# Antibody variants against an archaeal OB domain

The target is an OB domain-containing protein from a Theionarchaea archaeon.

Target sequence: MRWEDNIPVINWRDAHKYYNQYVIVEGTIVDTFNSGNVCFLNFHTDYQYFTAVIFACDFPGFLMSPEVFYCGKKVYIIGIIKEYNGSPEIIVKTPQQIRVIRKGGWLYRLQ

Starting antibody Fv, numbered sequentially along each chain: VH: QVQLLESGAVLARPGTSVKISCKASGFTITRYAMHWVKQRPGQGLEWIGGNYKLKGKPMYDPKFQGRVTITADTSTSTVFMELSSLRSEDTAVYYCARLSRQELDYWGQGTLVTVSS VL: DIQMTQSPSSLSASVGDRVTITCKASQDIDVYLSWYQQKPEKAPKSLIYYAFILEDGVPSRFSGSGSGTDYTLTISSLQPEDFATYYCLQLATSLLTFGGGTKVEIK

Backbone model:
């Protein structure tokens, strides 16, 4: 999936300033959790900060368990920022919403 | 082993204030929004307010705005709710509750406040 | 402010019955709704979050569904321990709102 060039790229710390906006969020996933029904990809150990959320109905679209694969990865996440419990999140429905940033950036430019 | 322990029942006169404590154990209170919920005898649950880190200040239901103050003491792991200008309709059980990234997952045992003339 | 209308306010049912409780929001809440169970003189207990995800330890006879403004809690086969009052809570903003509650009583 190709991302439009005009979509704002923001740091995860600023996500709470962009409710109901379609954005690309940049950051490193530092903590993950999967209950079997929902998966959280967290950018801070304080759970009030931005989180990417994957529901179990969407797990089959991911080749590997997202909580294992994405933990420790620097990523871009595209979607609409929603407010849940006073905290910002993006509900991720497909792996095409997440791009892993690798050293050198080479693989992302070839998509 | 998450626990929320509230202070004991209070008997108060109209026009005075009450301050209820909620002592937390088993988690770091600065990592969660802490909320207060009212329940009048025989009636439903009513949200009062909560402290959200990203809002920079507590948020309150408009019905309580101006009469309620939520504070925290991180050194004692305790959250407080102070309700002023007490009225007879403030007679209720007051619950503290922890807001996880999912929902209100742990609740205190409730504090009965009785306002009588 | 988002208003939550919960119905019915009470119902009577027998063990084994299917029970359905609804909550309607005054605006779209994006599945940001949770369900709670409360027994007399006890604090509420969380059942369901994100409208459809069961909390750990909650029996599979409980389910949640819905989207937009309309949400449903279903108990597929009522058990004796399920007689309680049920509340929905919307969490789509920083100003939370409970539904009015549904008391489920033994018939």
């Amino acid at each position: 999936m190709r991302w439009e060039d005009n979509i704002p790229v923001i740091n995860w710390r600023d996500a709470h300033k962009y409710y109901n906006q379609y954005v690309i969020v940049e950051g490193t996933i530092v903590d993950t959790f999967n209950s079997g029904n929902v998966c959280f990809l967290n950018f801070h150990t304080d759970y009030q900060y931005f989180t990417a959320v994957i529901f179990a109905c969407d797990f089959p679209g991911f080749l590997m368990s997202p909580e294992v694969f994405y933990c420790g990865k620097k990523v871009y996440i595209i979607g609409i920022i929603k407010e849940y419990n006073g905290s910002p999140e993006i509900i991720v429905k497909t792996p095409q919403q997440i791009r892993v940033i690798r050293k050198g950036g080479w693989l992302y430019r070839l998509q | 082993q998450v626990q929320l322990l509230e202070s004991g029942a209070v008997l108060a006169r109209p026009g005075t204030s009450v301050k209820i404590s909620c002592k937390a154990s088993g988690f770091t209170i600065t990592r969660y929004a802490m909320h207060w919920v009212k329940q009048r005898p025989g009636q439903g649950l009513e949200w009062i307010g909560g402290n959200y880190k990203l809002k920079g200040k507590p948020m309150y239901d408009p019905k309580f705005q101006g009469r309620v103050t939520i504070t925290a003491d991180t050194s004692t792991s305790t959250v407080f709710m102070e309700l002023s200008s007490l009225r007879s309709e403030d007679t209720a059980v007051y619950y503290c509750a922890r807001l996880s990234r999912q929902e209100l997952d742990y609740w205190g045992q409730g504090t009965l406040v009785t306002v009588s003339s | 402010d988002i208003q939550m209308t919960q119905s019915p306010s009470s119902l009577s049912a027998s063990v084994g019955d299917r029970v359905t409780i609804t909550c309607k929001a005054s605006q779209d809440i994006d599945v940001y709704l949770s369900w709670y169970q409360q027994k007399p003189e006890k604090a509420p207990k969380s059942l369901i979050y994100y409208a459809f995800i069961l909390e750990d330890g909650v029996p599979s006879r409980f389910s949640g569904s819905g989207s937009g403004t309309d949400y449903t809690l279903t108990i597929s086969s009522l058990q004796p321990e399920d007689f309680a009052t049920y509340y929905c809570l919307q969490l789509a903003t920083s100003l939370l709102t409970f539904g009015g509650g549904t008391k489920v009583e033994i018939k």

All structures and effects described here are model predictions, and none has been tested experimentally.

## 1. Heavy-chain Arg101Val/light-chain Tyr49Phe

This variant shows reduced predicted binding relative to the starting design. Val101 still packs against target Phe40 and Tyr47 but lacks arginine's hydrogen bond to target Asn42. Phe49 keeps the contact with target Val38, making the lost polar tip at 101 the likelier cause.

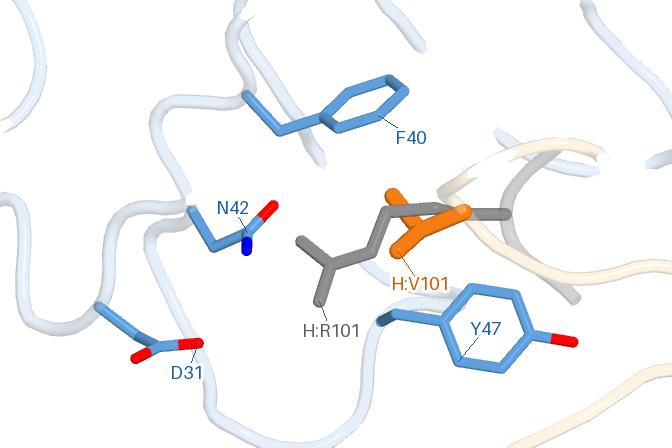
Heavy-chain Arg101Val near target Phe40, Asn42 and Tyr47, with the old side chain gray, the new one orange and target residues blue. These views use one predicted model apiece and draw its polar contacts as dashes; the text counts only contacts that most of the models share.

## 2. Heavy-chain Leu54Trp/Leu99Pro

These changes are expected to raise affinity. In CDR-H2, Trp54 keeps leucine's contacts with target His16 and Tyr49, gives up Pro88, and hydrogen-bonds to the Gln48 backbone. In CDR-H3, Pro99 replaces packing against target Asn85 with a backbone hydrogen bond, and heavy-chain His35 also bonds to Asn85. Both changes carry forward, their separate contributions unresolved.

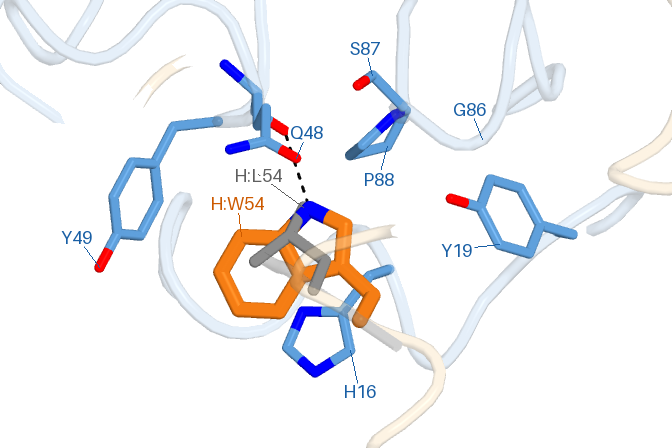
Heavy-chain Leu54Trp near target His16, Gln48, Tyr49 and Pro88.

## 3. Heavy-chain Pro99Leu/Arg101Lys

In predicted binding, this pair makes the antibody far inferior to the best design so far. No reliable complex emerges. Arg101 had bonded to the backbone of target Tyr47, Tyr49 and Pro88, a network that lysine's single amino group probably cannot reproduce. Removing Pro99 may also contribute.

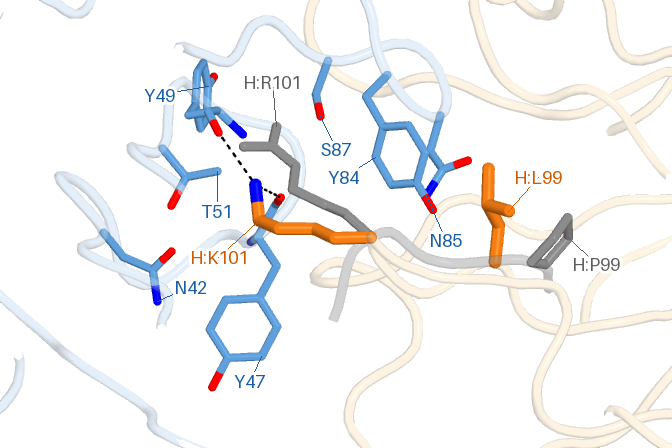
Heavy-chain Arg101Lys/Pro99Leu near target Tyr47, Tyr49, Tyr84 and Asn85.

## 4. Light-chain Tyr50Leu

The Tyr50Leu variant shows sharply reduced predicted binding and cannot be placed confidently on the target. In CDR-L2, Tyr50 lies against target Phe40, Phe55 and Tyr84 and hydrogen-bonds to Glu89. Leucine offers neither a ring nor a hydroxyl, suggesting that hydrophobicity alone is insufficient here.

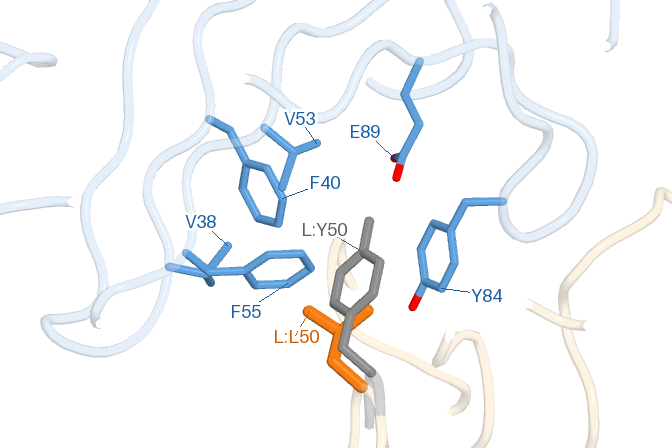
Light-chain Tyr50Leu near target Phe40, Phe55, Tyr84 and Glu89.

## 5. Heavy-chain His35Gly/light-chain Leu91Ile

These changes are expected to lower affinity substantially. Ile91 preserves leucine's packing against target Tyr84 and Asn85 and its backbone bond to Asn85. Gly35 loses histidine's bond to Asn85, and heavy-chain Tyr52 also leaves that residue. Weaker support around Asn85 is a plausible cause, though neither change is isolated.

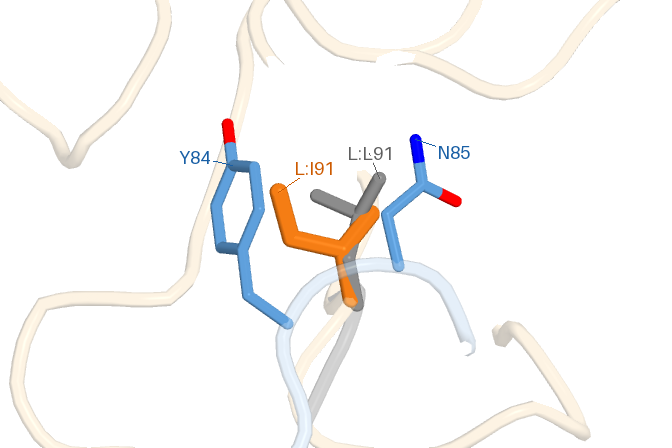
Light-chain Leu91Ile near target Tyr84 and Asn85.

## 6. Light-chain Tyr32Gly/Ile53Gly

This pair leaves the antibody far below the best design so far in predicted binding. Tyr32 had covered target Lys82, Glu83, Tyr84 and Ile91 and hydrogen-bonded to Glu89, while Ile53 had packed against target Asn37, Val38 and Phe55. The glycines only graze the surface, probably leaving both patches poorly covered.

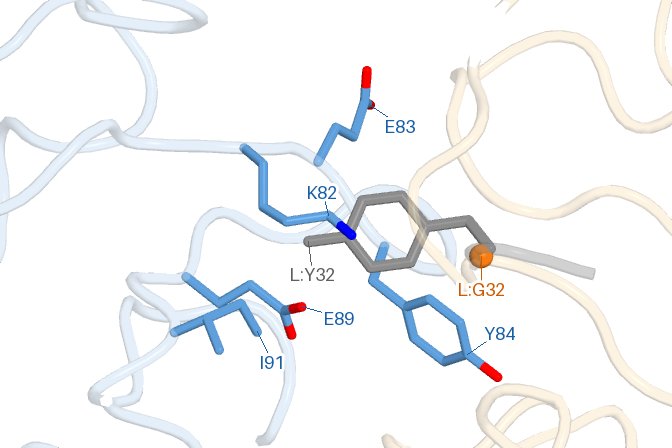
Light-chain Tyr32Gly near target Lys82, Tyr84, Glu89 and Ile91.

## 7. Heavy-chain Trp54Leu

The Trp54Leu variant shows improved predicted binding and becomes the best design so far. Leucine gives up the bond to target Gln48 but regains Pro88 alongside His16 and Tyr49, suggesting that the smaller side chain fits better. Only Leu99Pro now separates this design from the start, so proline accounts for the net gain, perhaps by stiffening CDR-H3.

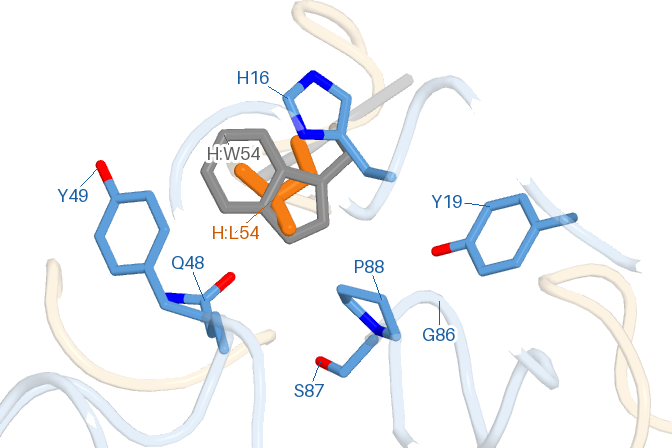
Heavy-chain Trp54Leu near target His16, Gln48, Tyr49 and Pro88.

## 8. Heavy-chain Thr30His/Arg101Tyr/Gln102Ile

These changes are expected to lower affinity greatly, and the model finds no dependable binding arrangement. Previously, Thr30 bonded through its backbone to target Gln48, Arg101 to Asn42, and Gln102 to Tyr47, Asn85 and Ser87. Replacing two flexible polar CDR-H3 residues with more hydrophobic ones may disrupt this network, but individual effects cannot be separated.

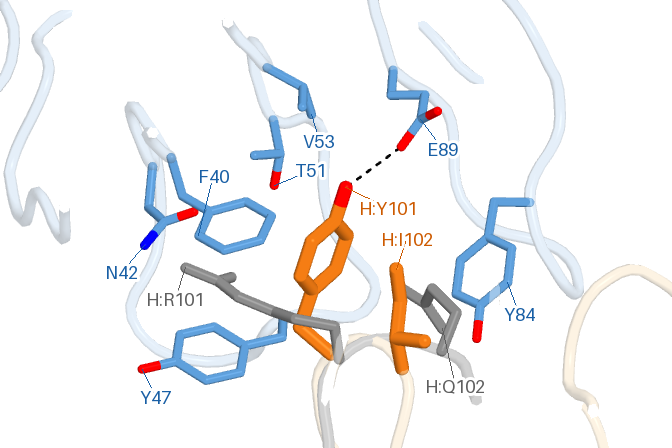
Heavy-chain Arg101Tyr/Gln102Ile near target Phe40, Asn42, Tyr47 and Tyr84.

## 9. Heavy-chain Tyr32Phe/Ala33Pro/Leu104Ser

In predicted binding, this variant is superior to the best design so far, and all three changes carry forward. In CDR-H1, Phe32 only brushes target Gln48, as tyrosine did, while Pro33 packs against Gln48 and Asn85 more than alanine did. Ser104 loses leucine's marginal contact with Asn85. Heavy-chain Arg101 meanwhile exchanges target Asn42 for backbone bonds to Tyr47 and Tyr49.

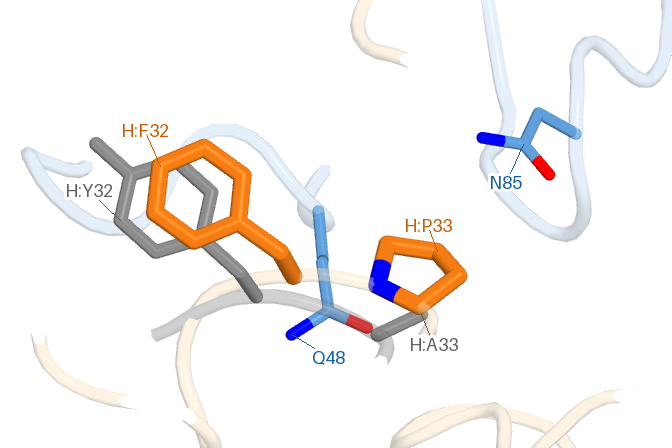
Heavy-chain Ala33Pro/Tyr32Phe near target Gln48 and Asn85.

## 10. Heavy-chain Phe32Tyr/Pro33Ala

This double reversion shows essentially unchanged predicted binding and is not retained. Tyr32 remains peripheral, and Ala33 makes only faint contact with target Gln48 and Asn85, so proline's extra packing seems dispensable. This points to Leu104Ser as the main source of the preceding gain. Its effect may be indirect, since Ser104 has no steady target contact.

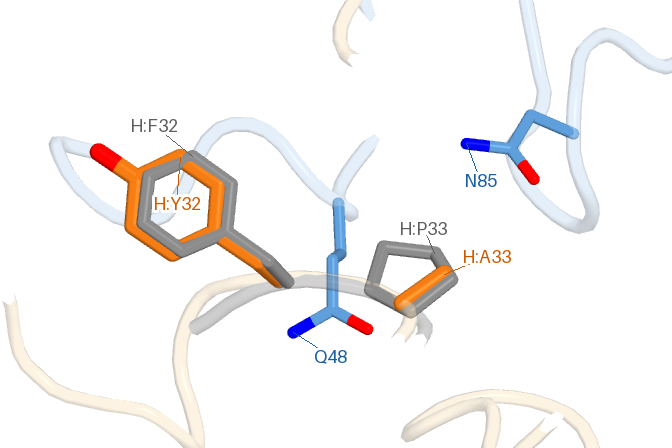
Heavy-chain Pro33Ala/Phe32Tyr near target Gln48 and Asn85.

## 11. Heavy-chain Arg101Glu

Arg101Glu is expected to lower affinity severely, and no credible complex is obtained. Arginine packs against target Phe40, Thr51 and Tyr84, bonds to the backbone of Tyr47, Tyr49 and Pro88, and forms a salt bridge with Glu89. Glutamate cannot donate those hydrogen bonds and would probably repel Glu89.

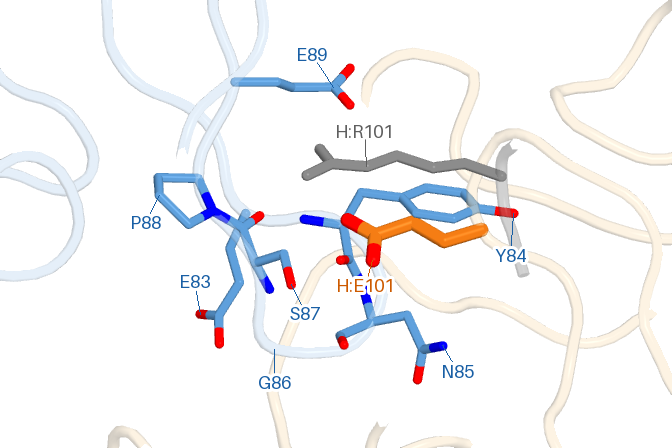
Heavy-chain Arg101Glu laid onto the earlier design's pose, near target Tyr84, Pro88 and Glu89.

## 12. Light-chain Tyr50Gly/Leu91Asn

This pair makes the antibody inferior to the best design so far in predicted binding. Gly50 loses tyrosine's aromatic packing and its bond to target Glu89, the likely cause, whereas Asn91 keeps the backbone bond to target Asn85. The contacts do not explain why the penalty is milder than for Tyr50Leu, which was tried in a different background.

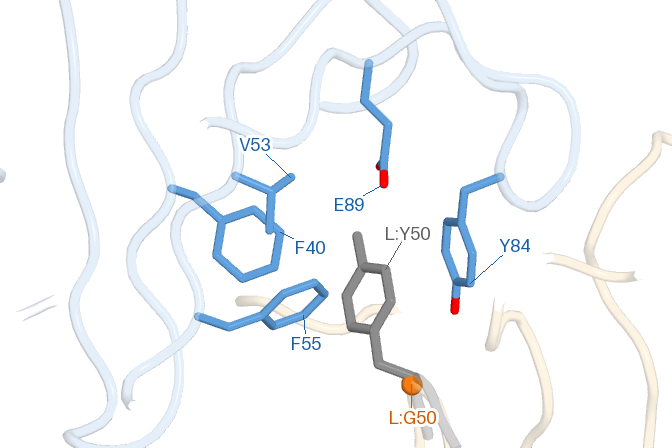
Light-chain Tyr50Gly near target Phe40, Val53, Phe55, Tyr84 and Glu89.

## 13. Heavy-chain Gln102Asn

The Gln102Asn variant shows about the same predicted binding and is not retained. The shorter amide still packs against target Tyr47 but loses Phe40 and the hydrogen bond to Asn42. Those contacts appear nonessential, or are offset by new light-chain packing against target Tyr84 and Ile91.

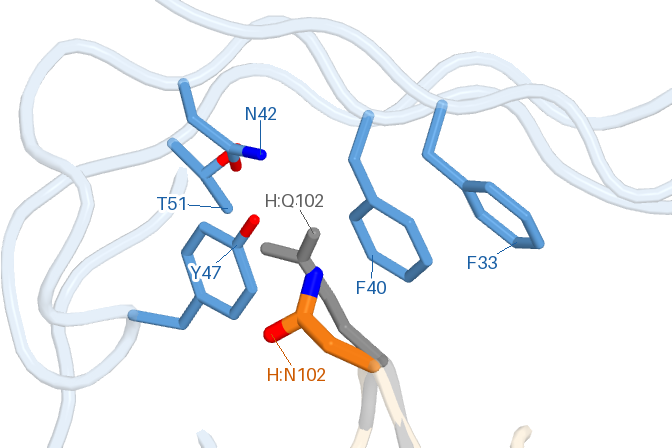
Heavy-chain Gln102Asn near target Phe40, Asn42 and Tyr47.

## 14. Heavy-chain Lys53Tyr

Lys53Tyr is expected to leave affinity roughly intact and is not carried forward. Lysine forms a salt bridge with target Asp46, bonds through its backbone to Gln48 and packs against Tyr49, while tyrosine merely skims Gln48. The salt bridge apparently adds little, as is common where water competes for charged groups.

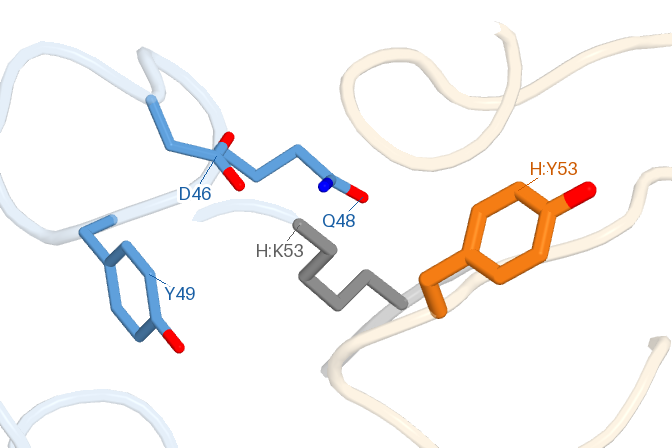
Heavy-chain Lys53Tyr near target Asp46, Gln48 and Tyr49.

## 15. Heavy-chain Lys53Val

In predicted binding, Lys53Val puts the antibody on par with the best design so far, which stays unchanged. Valine packs against target Gln48 but loses lysine's contacts with Asp46 and Tyr49. Charged, aromatic and small branched side chains thus perform similarly here.

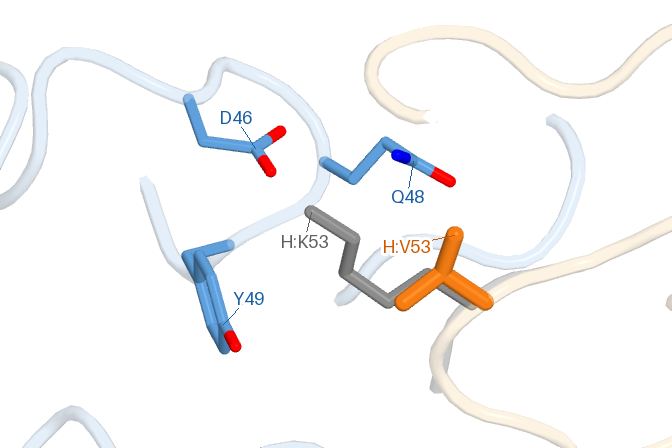
Heavy-chain Lys53Val near target Asp46, Gln48 and Tyr49.

## 16. Heavy-chain Thr30Leu/light-chain Tyr50Trp

This variant shows reduced predicted binding. Leu30 retains the backbone bond to target Gln48. Trp50 keeps tyrosine's packing and adds target Val38, but loses the hydrogen bond to Glu89, while heavy-chain Pro99 and Arg101 each lose a bond. A larger ring probably cannot compensate for the missing hydroxyl, although the two changes are not separated.

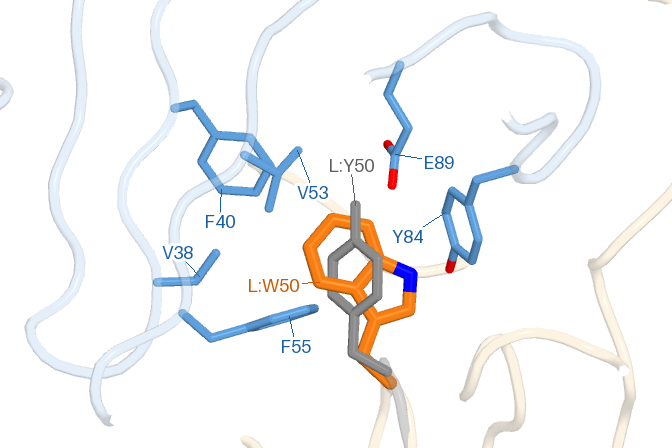
Light-chain Tyr50Trp near target Val38, Phe40, Phe55, Tyr84 and Glu89.

## Final design

The best design overall comes from trial 9 and carries heavy-chain Tyr32Phe/Ala33Pro/Leu99Pro/Leu104Ser. Its interface is modelled with confidence, and its predicted binding is far better than that of the starting design.

Final sequence: VH: QVQLLESGAVLARPGTSVKISCKASGFTITRFPMHWVKQRPGQGLEWIGGNYKLKGKPMYDPKFQGRVTITADTSTSTVFMELSSLRSEDTAVYYCARPSRQESDYWGQGTLVTVSS VL: DIQMTQSPSSLSASVGDRVTITCKASQDIDVYLSWYQQKPEKAPKSLIYYAFILEDGVPSRFSGSGSGTDYTLTISSLQPEDFATYYCLQLATSLLTFGGGTKVEIK

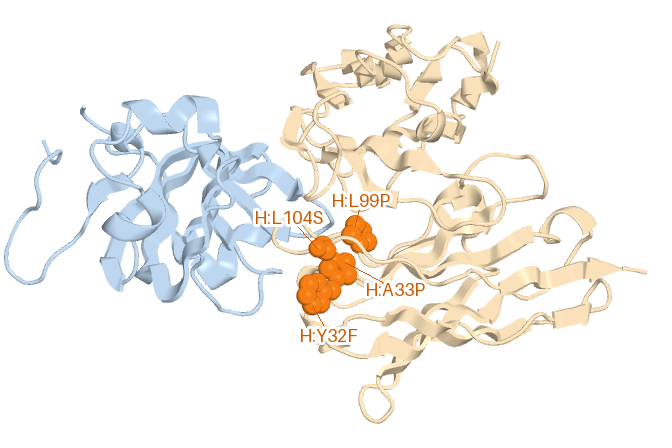
The final complex, with the target pale blue, the antibody pale orange and side chains that differ from the start as orange spheres.

## What the predictions favor

The predictions favor side chains that combine packing with hydrogen-bond donation around target Phe40, Tyr84 and Glu89. Heavy-chain Arg101 and light-chain Tyr50 fill this role, and every variant replacing either fares worse. Light-chain Tyr32 also bonds to Glu89, and light-chain Ile53 supplies hydrophobic cover for target Val38 and Phe55, though these two were tested only together.

Around target Asn85, the favored arrangement uses hydrogen bonds from heavy-chain His35 and from the backbones of heavy-chain Pro99 and light-chain Leu91. In the heavy chain, proline is preferred to leucine at 99, leucine to tryptophan at 54, and apparently serine to leucine at 104. Heavy-chain positions 32, 33 and 53 tolerate the alternatives tried, and 102 accepts a shorter amide.

The predictions argue against placing negative charge near target Glu89, shrinking interface side chains to glycine, and trading a well-placed polar group for extra bulk.